# Designing a nanobody against an anti-sigma factor antagonist

A phenylalanine in a loop marks this site on the anti-sigma factor antagonist from Actinomycetes. Nearby helices present a mix of small, hydrophobic and charged side chains. The binder is a 122-residue nanobody. All structures and outcomes here come from models, and none has been checked by experiment.

Target sequence: MHEASVDTNDDGALRVTLRGEIDFTNSTEIHKIITDAVSERRPAAVRVDLAGVTFMDSTGIGVLVDAMRVALAAQADFRVENPTRRMLDQLRTTGLLTAFGLE

Starting nanobody: QVQLQESGGGSVQPGGSLTLSCAASGYTSSITAIGWFRQAPGKENEGVAAIYTEDGRTTYADSVKGRFTISRDNAKDTVYLRMNSLKPEDTAIYYCASLGSGPEDRFRFSYWGQGTQVTVSS

Predicted complex (target, then binder):
Amino acid sequence: MHEASVDTNDDGALRVTLRGEIDFTNSTEIHKIITDAVSERRPAAVRVDLAGVTFMDSTGIGVLVDAMRVALAAQADFRVENPTRRMLDQLRTTGLLTAFGLE
Amino acid sequence: QVQLQESGGGSVQPGGSLTLSCAASGYTSSITAIGWFRQAPGKENEGVAAIYTEDGRTTYADSVKGRFTISRDNAKDTVYLRMNSLKPEDTAIYYCASLGSGPEDRFRFSYWGQGTQVTVSS
Repeated sequence: MHEASVDTNDDGALRVTLRGEIDFTNSTEIHKIITDAVSERRPAAVRVDLAGVTFMDSTGIGVLVDAMRVALAAQADFRVENPTRRMLDQLRTTGLLTAFGLE
Repeated sequence: QVQLQESGGGSVQPGGSLTLSCAASGYTSSITAIGWFRQAPGKENEGVAAIYTEDGRTTYADSVKGRFTISRDNAKDTVYLRMNSLKPEDTAIYYCASLGSGPEDRFRFSYWGQGTQVTVSS
């Protein structure tokens, strides 16, 4: 789907690239994409790239929380990367910056 | 804690209109959004429209943009989905659901109604 794609880096990390608006209309499908990729590829790390994200609602933040839970259950490191300033400010209000590797 | 009851479902011909209602009761001050979801036979549940209680922001699935309108009556703790230009593809059980403010409820729709059937056929 346009809002989400997955790649495996040379170091064995799964890169999840999110784009555009991440909300209740697409959050379930994005969760499935990430879960399936982790199950199939068994990466050592999961990194979620937010450089292209312009909006998240609460279920969009839920995609990040669920990706972290999936990664940790698979014994993979987890981090969120490249939030815009606006997205970083939004994520700060959640209390999850340390868990996401953003501070 | 939060209880949701849908109403207004029924059968219409293609091109027709229906308005669904979602009445909320119980601990409604915890509700941060109400959304409409639908499930057609043999298909996955899909988000249709949502309204956020703090700022009134609305969001729609692409398949219903321009045809469906979500609105809220705060005095009655009721959310409406006005569905115009209905198509056979809109046939489904429609559920309302709420997003809360607690740690288990703030990132997913956790409280669900029982559903109301919408059938669009000639």

Numbering runs sequentially along each chain, without an antibody scheme. Edits are always in the nanobody. Each variant is made from the running best, initially the starting design, and compared with it.

## Variant 1: A50L

A50, in CDR2, rests against the target's F24. What does a larger leucine do here?

Prediction: The edit is tolerated, with no real change, and is not kept. L50 still touches F24. Elsewhere, binder E44 meets target K32, while binder R57 leaves target F55 and binder F107 leaves target V65. The extra bulk seems to fit without net benefit.

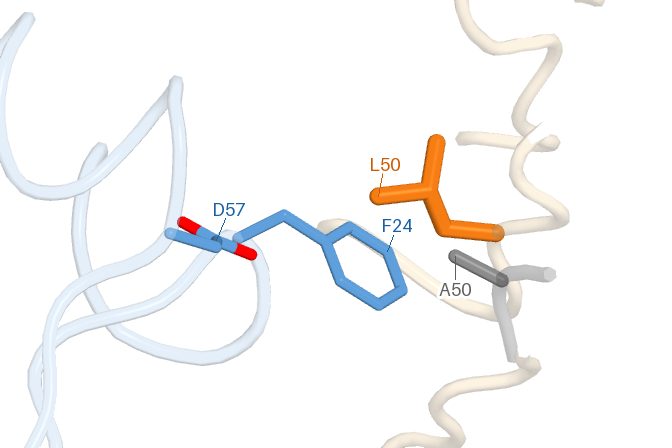
A50L near target F24 and D57, with the old side chain gray, the new one orange and target residues blue, as in all close-ups. Each close-up shows one of several predicted models, with close polar atoms joined by dashes; only those that persist from model to model count as bonds in the text.

## Variant 2: L99I and R106V

In CDR3, L99 grazes target S58, and R106 hydrogen-bonds to the backbone of target T94. How do two branched hydrophobic replacements fare?

Prediction: This is a poorer predicted binder, and the model cannot place it reliably. Valine has no side-chain donor for the T94 bond, a plausible cost, though either edit could be responsible.

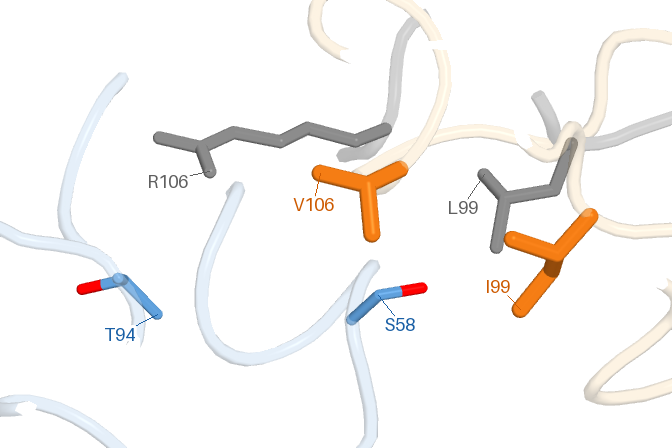
L99I and R106V with target S58 and T94.

## Variant 3: A50N and R106S

A50 touches target F24, and R106 bonds to target T94. Can small polar residues take over both roles?

Prediction: The pair is expected to impair binding, and no dependable pose emerges. Serine may be too short to reach T94, and asparagine may suit an aromatic neighbour poorly.

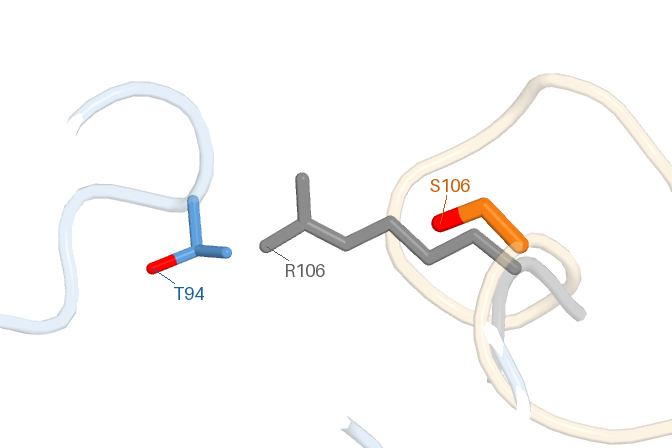
R106S with target T94.

## Variant 4: Y52E and R108G

Y52, in CDR2, lies against target D57 and hydrogen-bonds to it. R108, in CDR3, forms a salt bridge with target D66, close to the like-charged target R69. What follows from adding an acid and removing a base?

Prediction: The variant is inferior by the score, with an uncertain placement. Glutamate could repel D57, and glycine cannot pair with D66, so both edits are suspects.

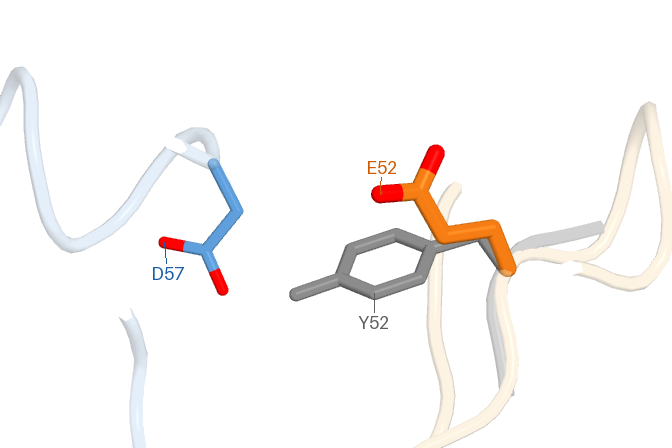
Y52E near target D57, with the variant laid onto the earlier design's pose.

## Variant 5: T59V

The binder's T59, in CDR2, contacts target F24. Does swapping its hydroxyl for a methyl matter?

Prediction: The modelled interaction is essentially unchanged, so the starting design stays. V59 touches target D23 as well as F24. Valine's similar shape probably makes the two residues interchangeable here.

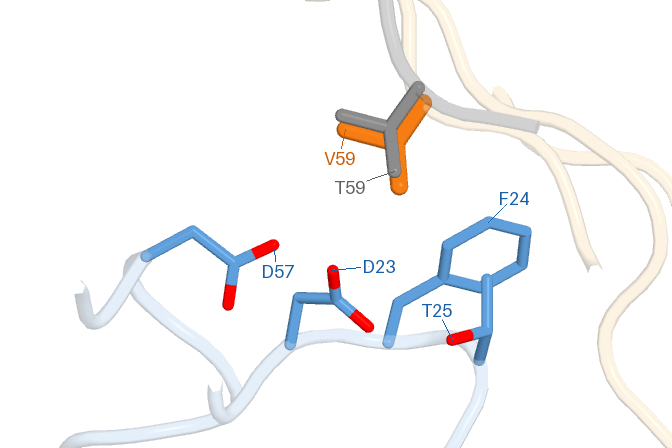
Binder T59V with target D23, F24, T25 and D57.

## Variant 6: F107L and R108Y

F107, in CDR3, nestles among target S58, I61, G62, V65 and L96, while R108 pairs with target D66. Can leucine and tyrosine stand in?

Prediction: The edits are damaging in the model, which finds no convincing arrangement. Leucine offers less surface than phenylalanine and tyrosine lacks a positive charge, but their effects cannot be separated.

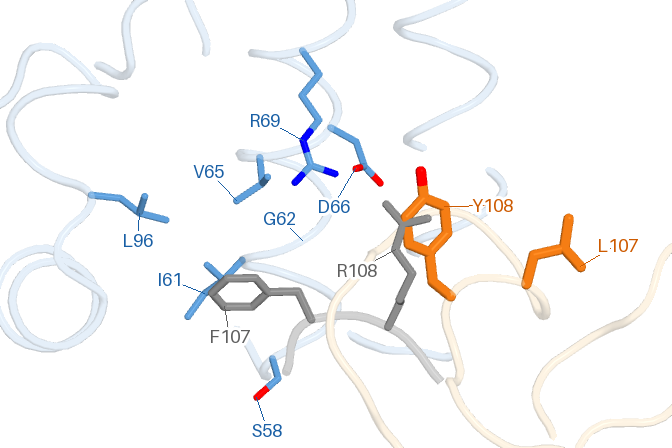
F107L and R108Y with target S58, I61, G62, V65, D66, R69 and L96, the variant laid onto the earlier design's pose.

## Variant 7: Y52H and T59H

Y52 bonds to target D57, and binder T59 touches target F24. What happens with histidine at both CDR2 positions?

Prediction: The variant is superior by the score and becomes the running best. H59 keeps the F24 contact, H52 has no lasting partner, and binder R57 leaves target F55. A ring beside F24 may be favorable, but the contacts do not explain the gain, and neither edit is isolated.

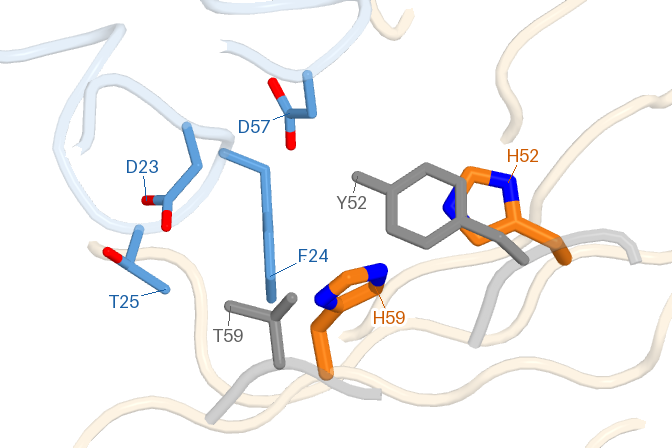
Binder Y52H and T59H with target D23, F24, T25 and D57.

## Variant 8: R108K and F109W

R108 pairs with target D66, and its CDR3 neighbour F109 leans on target T59. Are substitutions within the same chemical families interchangeable here?

Prediction: The modelled interaction gets much weaker, and the pose becomes unreliable. Lysine keeps the charge but loses arginine's forked geometry, while tryptophan needs more room. Either could disturb the loop.

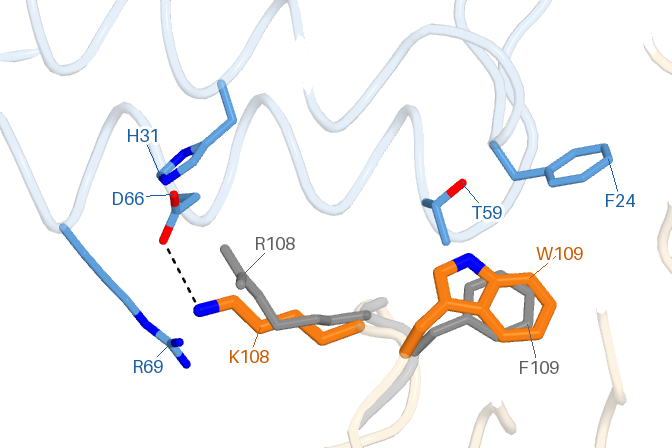
R108K and F109W with target F24, H31, T59, D66 and R69.

## Variant 9: L99I and F107L

L99 skims target S58, while F107 contacts target S58, I61, G62, V65, T94 and L96. What if both change but stay hydrophobic?

Prediction: This is a far poorer predicted binder, with no trustworthy placement. Both edits have appeared in other losing pairs, never alone. Hydrophobic character apparently does not suffice without the matching shape.

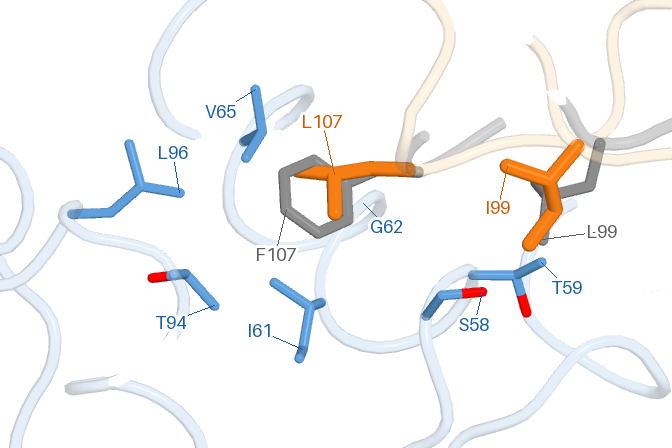
L99I and F107L with target S58, T59, I61, G62, V65, T94 and L96.

## Variant 10: L99Q

L99 makes only glancing contact with target S58. How does a polar amide compare?

Prediction: The edit is expected to improve binding and joins the running best. Q99 hydrogen-bonds to S58, while binder F107 loses its contact with that serine. Glutamine likely helps by giving a polar target residue a partner that leucine cannot supply.

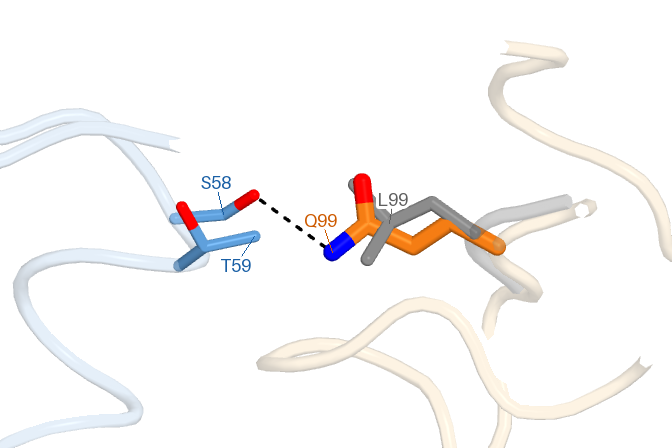
L99Q with target S58 and T59.

## Variant 11: F107S and R108H

F107 covers target I61, G62, V65, T94 and L96, and R108 bridges to target D66. What do smaller polar side chains achieve?

Prediction: The pair is severely damaging in the model, leaving the pose unresolved. Serine probably leaves the hydrophobic patch uncovered, and mostly neutral histidine is an unlikely salt-bridge partner.

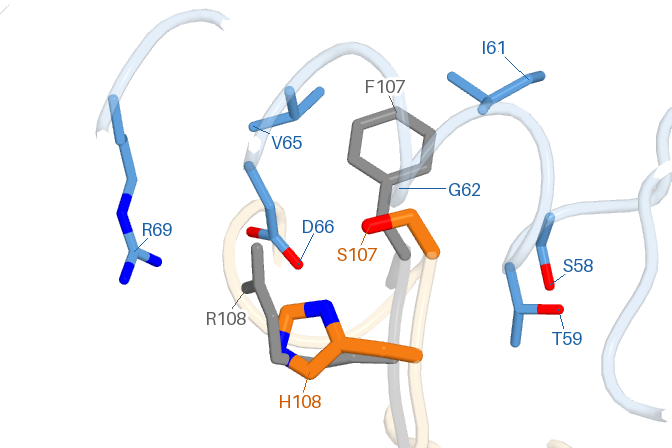
F107S and R108H with target S58, T59, I61, G62, V65, D66 and R69, the variant laid onto the earlier design's pose.

## Variant 12: Q99M and F107I

Q99 bonds to target S58, and F107 spans the patch around target G62. How do methionine and isoleucine perform?

Prediction: The variant is far inferior by the score. M99 touches target T59 instead, and I107 reaches only G62 and V65. Binder E104 gains a salt bridge with target R69, and the binder's R106 backbone bonds to S58. These additions apparently cannot offset the lost side-chain bond and reduced packing.

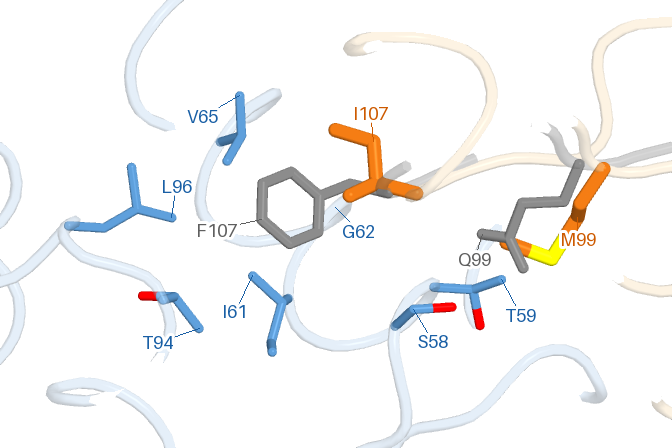
Q99M and F107I with target S58, T59, I61, G62, V65, T94 and L96.

## Variant 13: Q99M

Q99 hydrogen-bonds to target S58. What does methionine do on its own?

Prediction: The modelled interaction gets much weaker. M99 and binder F107 both touch S58, but the hydrogen bond is gone. Since leucine also trails glutamine, polarity seems to matter here. This edit alone could account for the previous variant's loss.

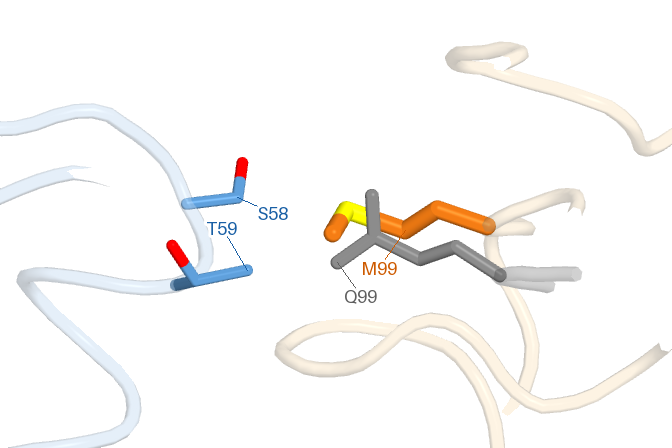
Q99M with target S58 and T59.

## Variant 14: R106T

R106 bonds to the backbone of target T94. Can threonine substitute?

Prediction: The edit is expected to impair binding sharply. T106 merely brushes target S58, the T94 bond disappears, and binder F107 also loses touch with T94. Arginine's long reach probably secures this part of CDR3, consistent with the valine and serine variants.

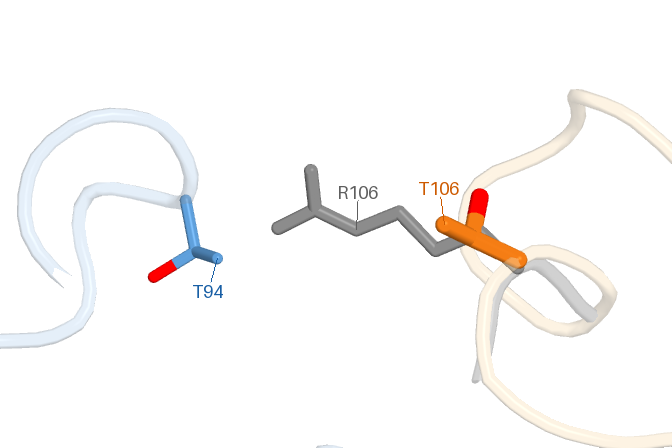
R106T with target T94.

## Variant 15: R106E and F109R

R106 bonds to target T94, and F109 rests on target T59. What comes of reversing one charge and introducing another?

Prediction: A much poorer predicted binder results. It adopts a different pose, where neither new residue holds a consistent target contact. Glutamate cannot donate arginine's hydrogen bond, which may contribute alongside the loss of the F109 ring.

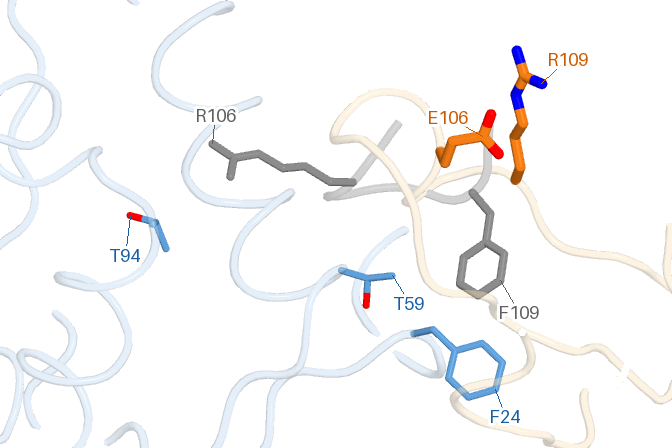
R106E and F109R with target F24, T59 and T94.

## Variant 16: F107W

F107 sits against target I61, G62, V65, T94 and L96. How does a larger aromatic ring fit?

Prediction: The variant is inferior by the score. W107 gains target S58 but loses L96. Binder E104 pairs with target R69, while binder R106 loses its T94 bond. The larger ring may shift the loop, suggesting that phenylalanine better matches this space.

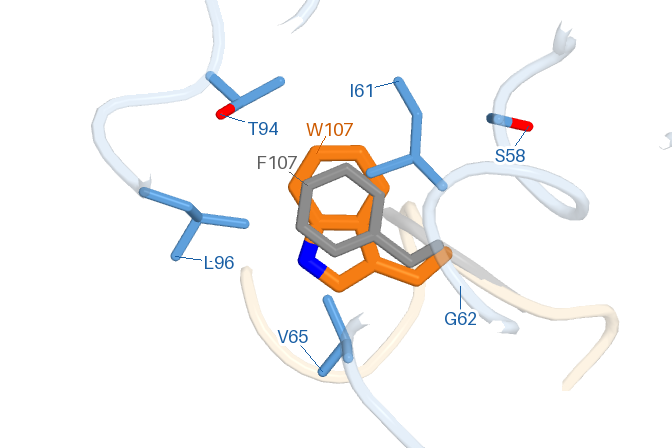
F107W with target S58, I61, G62, V65, T94 and L96.

## Variant 17: R106Y and F107V

R106 bonds to target T94, beside F107 on the hydrophobic patch. What if the aromatic ring comes one position earlier, followed by valine?

Prediction: The modelled interaction gets far weaker, with no settled pose. Tyrosine may not reproduce arginine's bond, and valine is probably too small to span the patch.

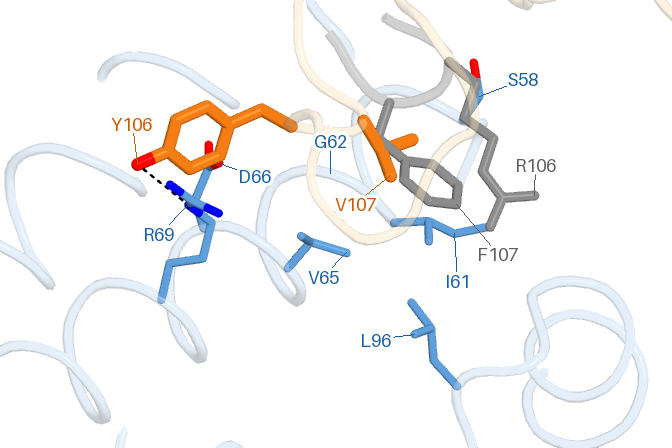
R106Y and F107V with target S58, I61, G62, V65, D66, R69 and L96.

## Variant 18: G100H and D105E

Neither G100 nor D105, both in CDR3, makes sustained contact with the target. What does enlarging them do?

Prediction: The pair is advantageous in the model and is carried forward. Neither new residue engages the target consistently, but binder E104 pairs with target R69 and the binder's R106 backbone bonds to target S58. The edits may reshape the loop, though neither can be credited individually. Both contacts also appear in variant 12, so they do not guarantee a gain.

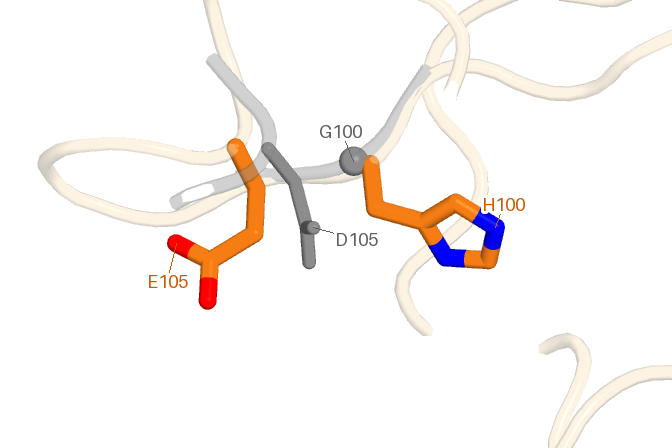
G100H and D105E, with no target residue close enough to be drawn.

## The resulting design

Variant 18 is the overall best, carrying Y52H, T59H, L99Q, G100H and D105E. It is far superior to the start by the score, and its interface is predicted with confidence.

Final nanobody: QVQLQESGGGSVQPGGSLTLSCAASGYTSSITAIGWFRQAPGKENEGVAAIHTEDGRTHYADSVKGRFTISRDNAKDTVYLRMNSLKPEDTAIYYCASQHSGPEERFRFSYWGQGTQVTVSS

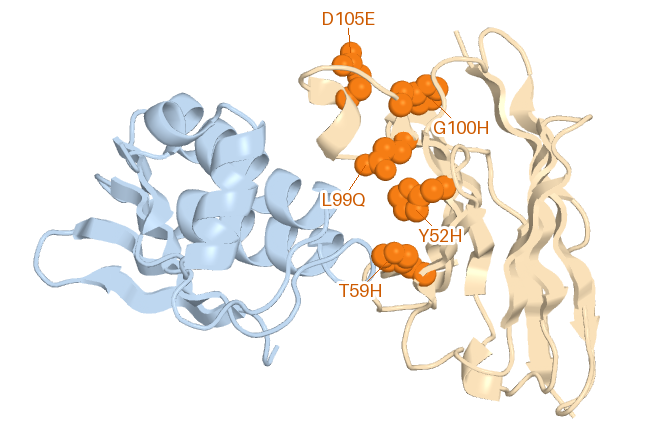
The whole final complex, with the target pale blue, the binder pale orange and side chains that differ from the start as orange spheres.

## What this target wants from a binder

The predictions favor a CDR3 that combines hydrophobic fit with well-placed polar groups. Binder position 107 suits phenylalanine, covering target I61, G62, V65 and L96. Position 106 suits arginine, reaching the target's T94 backbone, and position 99 suits glutamine, bonding to target S58. Single edits support each of these preferences.

Binder R108 and E104 complement target D66 and R69. Every replacement of R108 or F109 fares worse, but always alongside another edit, so the case for keeping them is less direct.

Target F24 is surrounded by binder F37, A50 and H59, and this region appears more forgiving, accepting leucine at 50 or valine at 59. At the margins, the binder's framework residue E44 touches target E29 and K32, and its A61 touches target T25.

The predictions argue against a purely hydrophobic residue at binder position 99, a short or acidic one at 106, and a larger or smaller one at 107. They also favor exploring CDR3 positions that do not touch the target, where edits may help indirectly.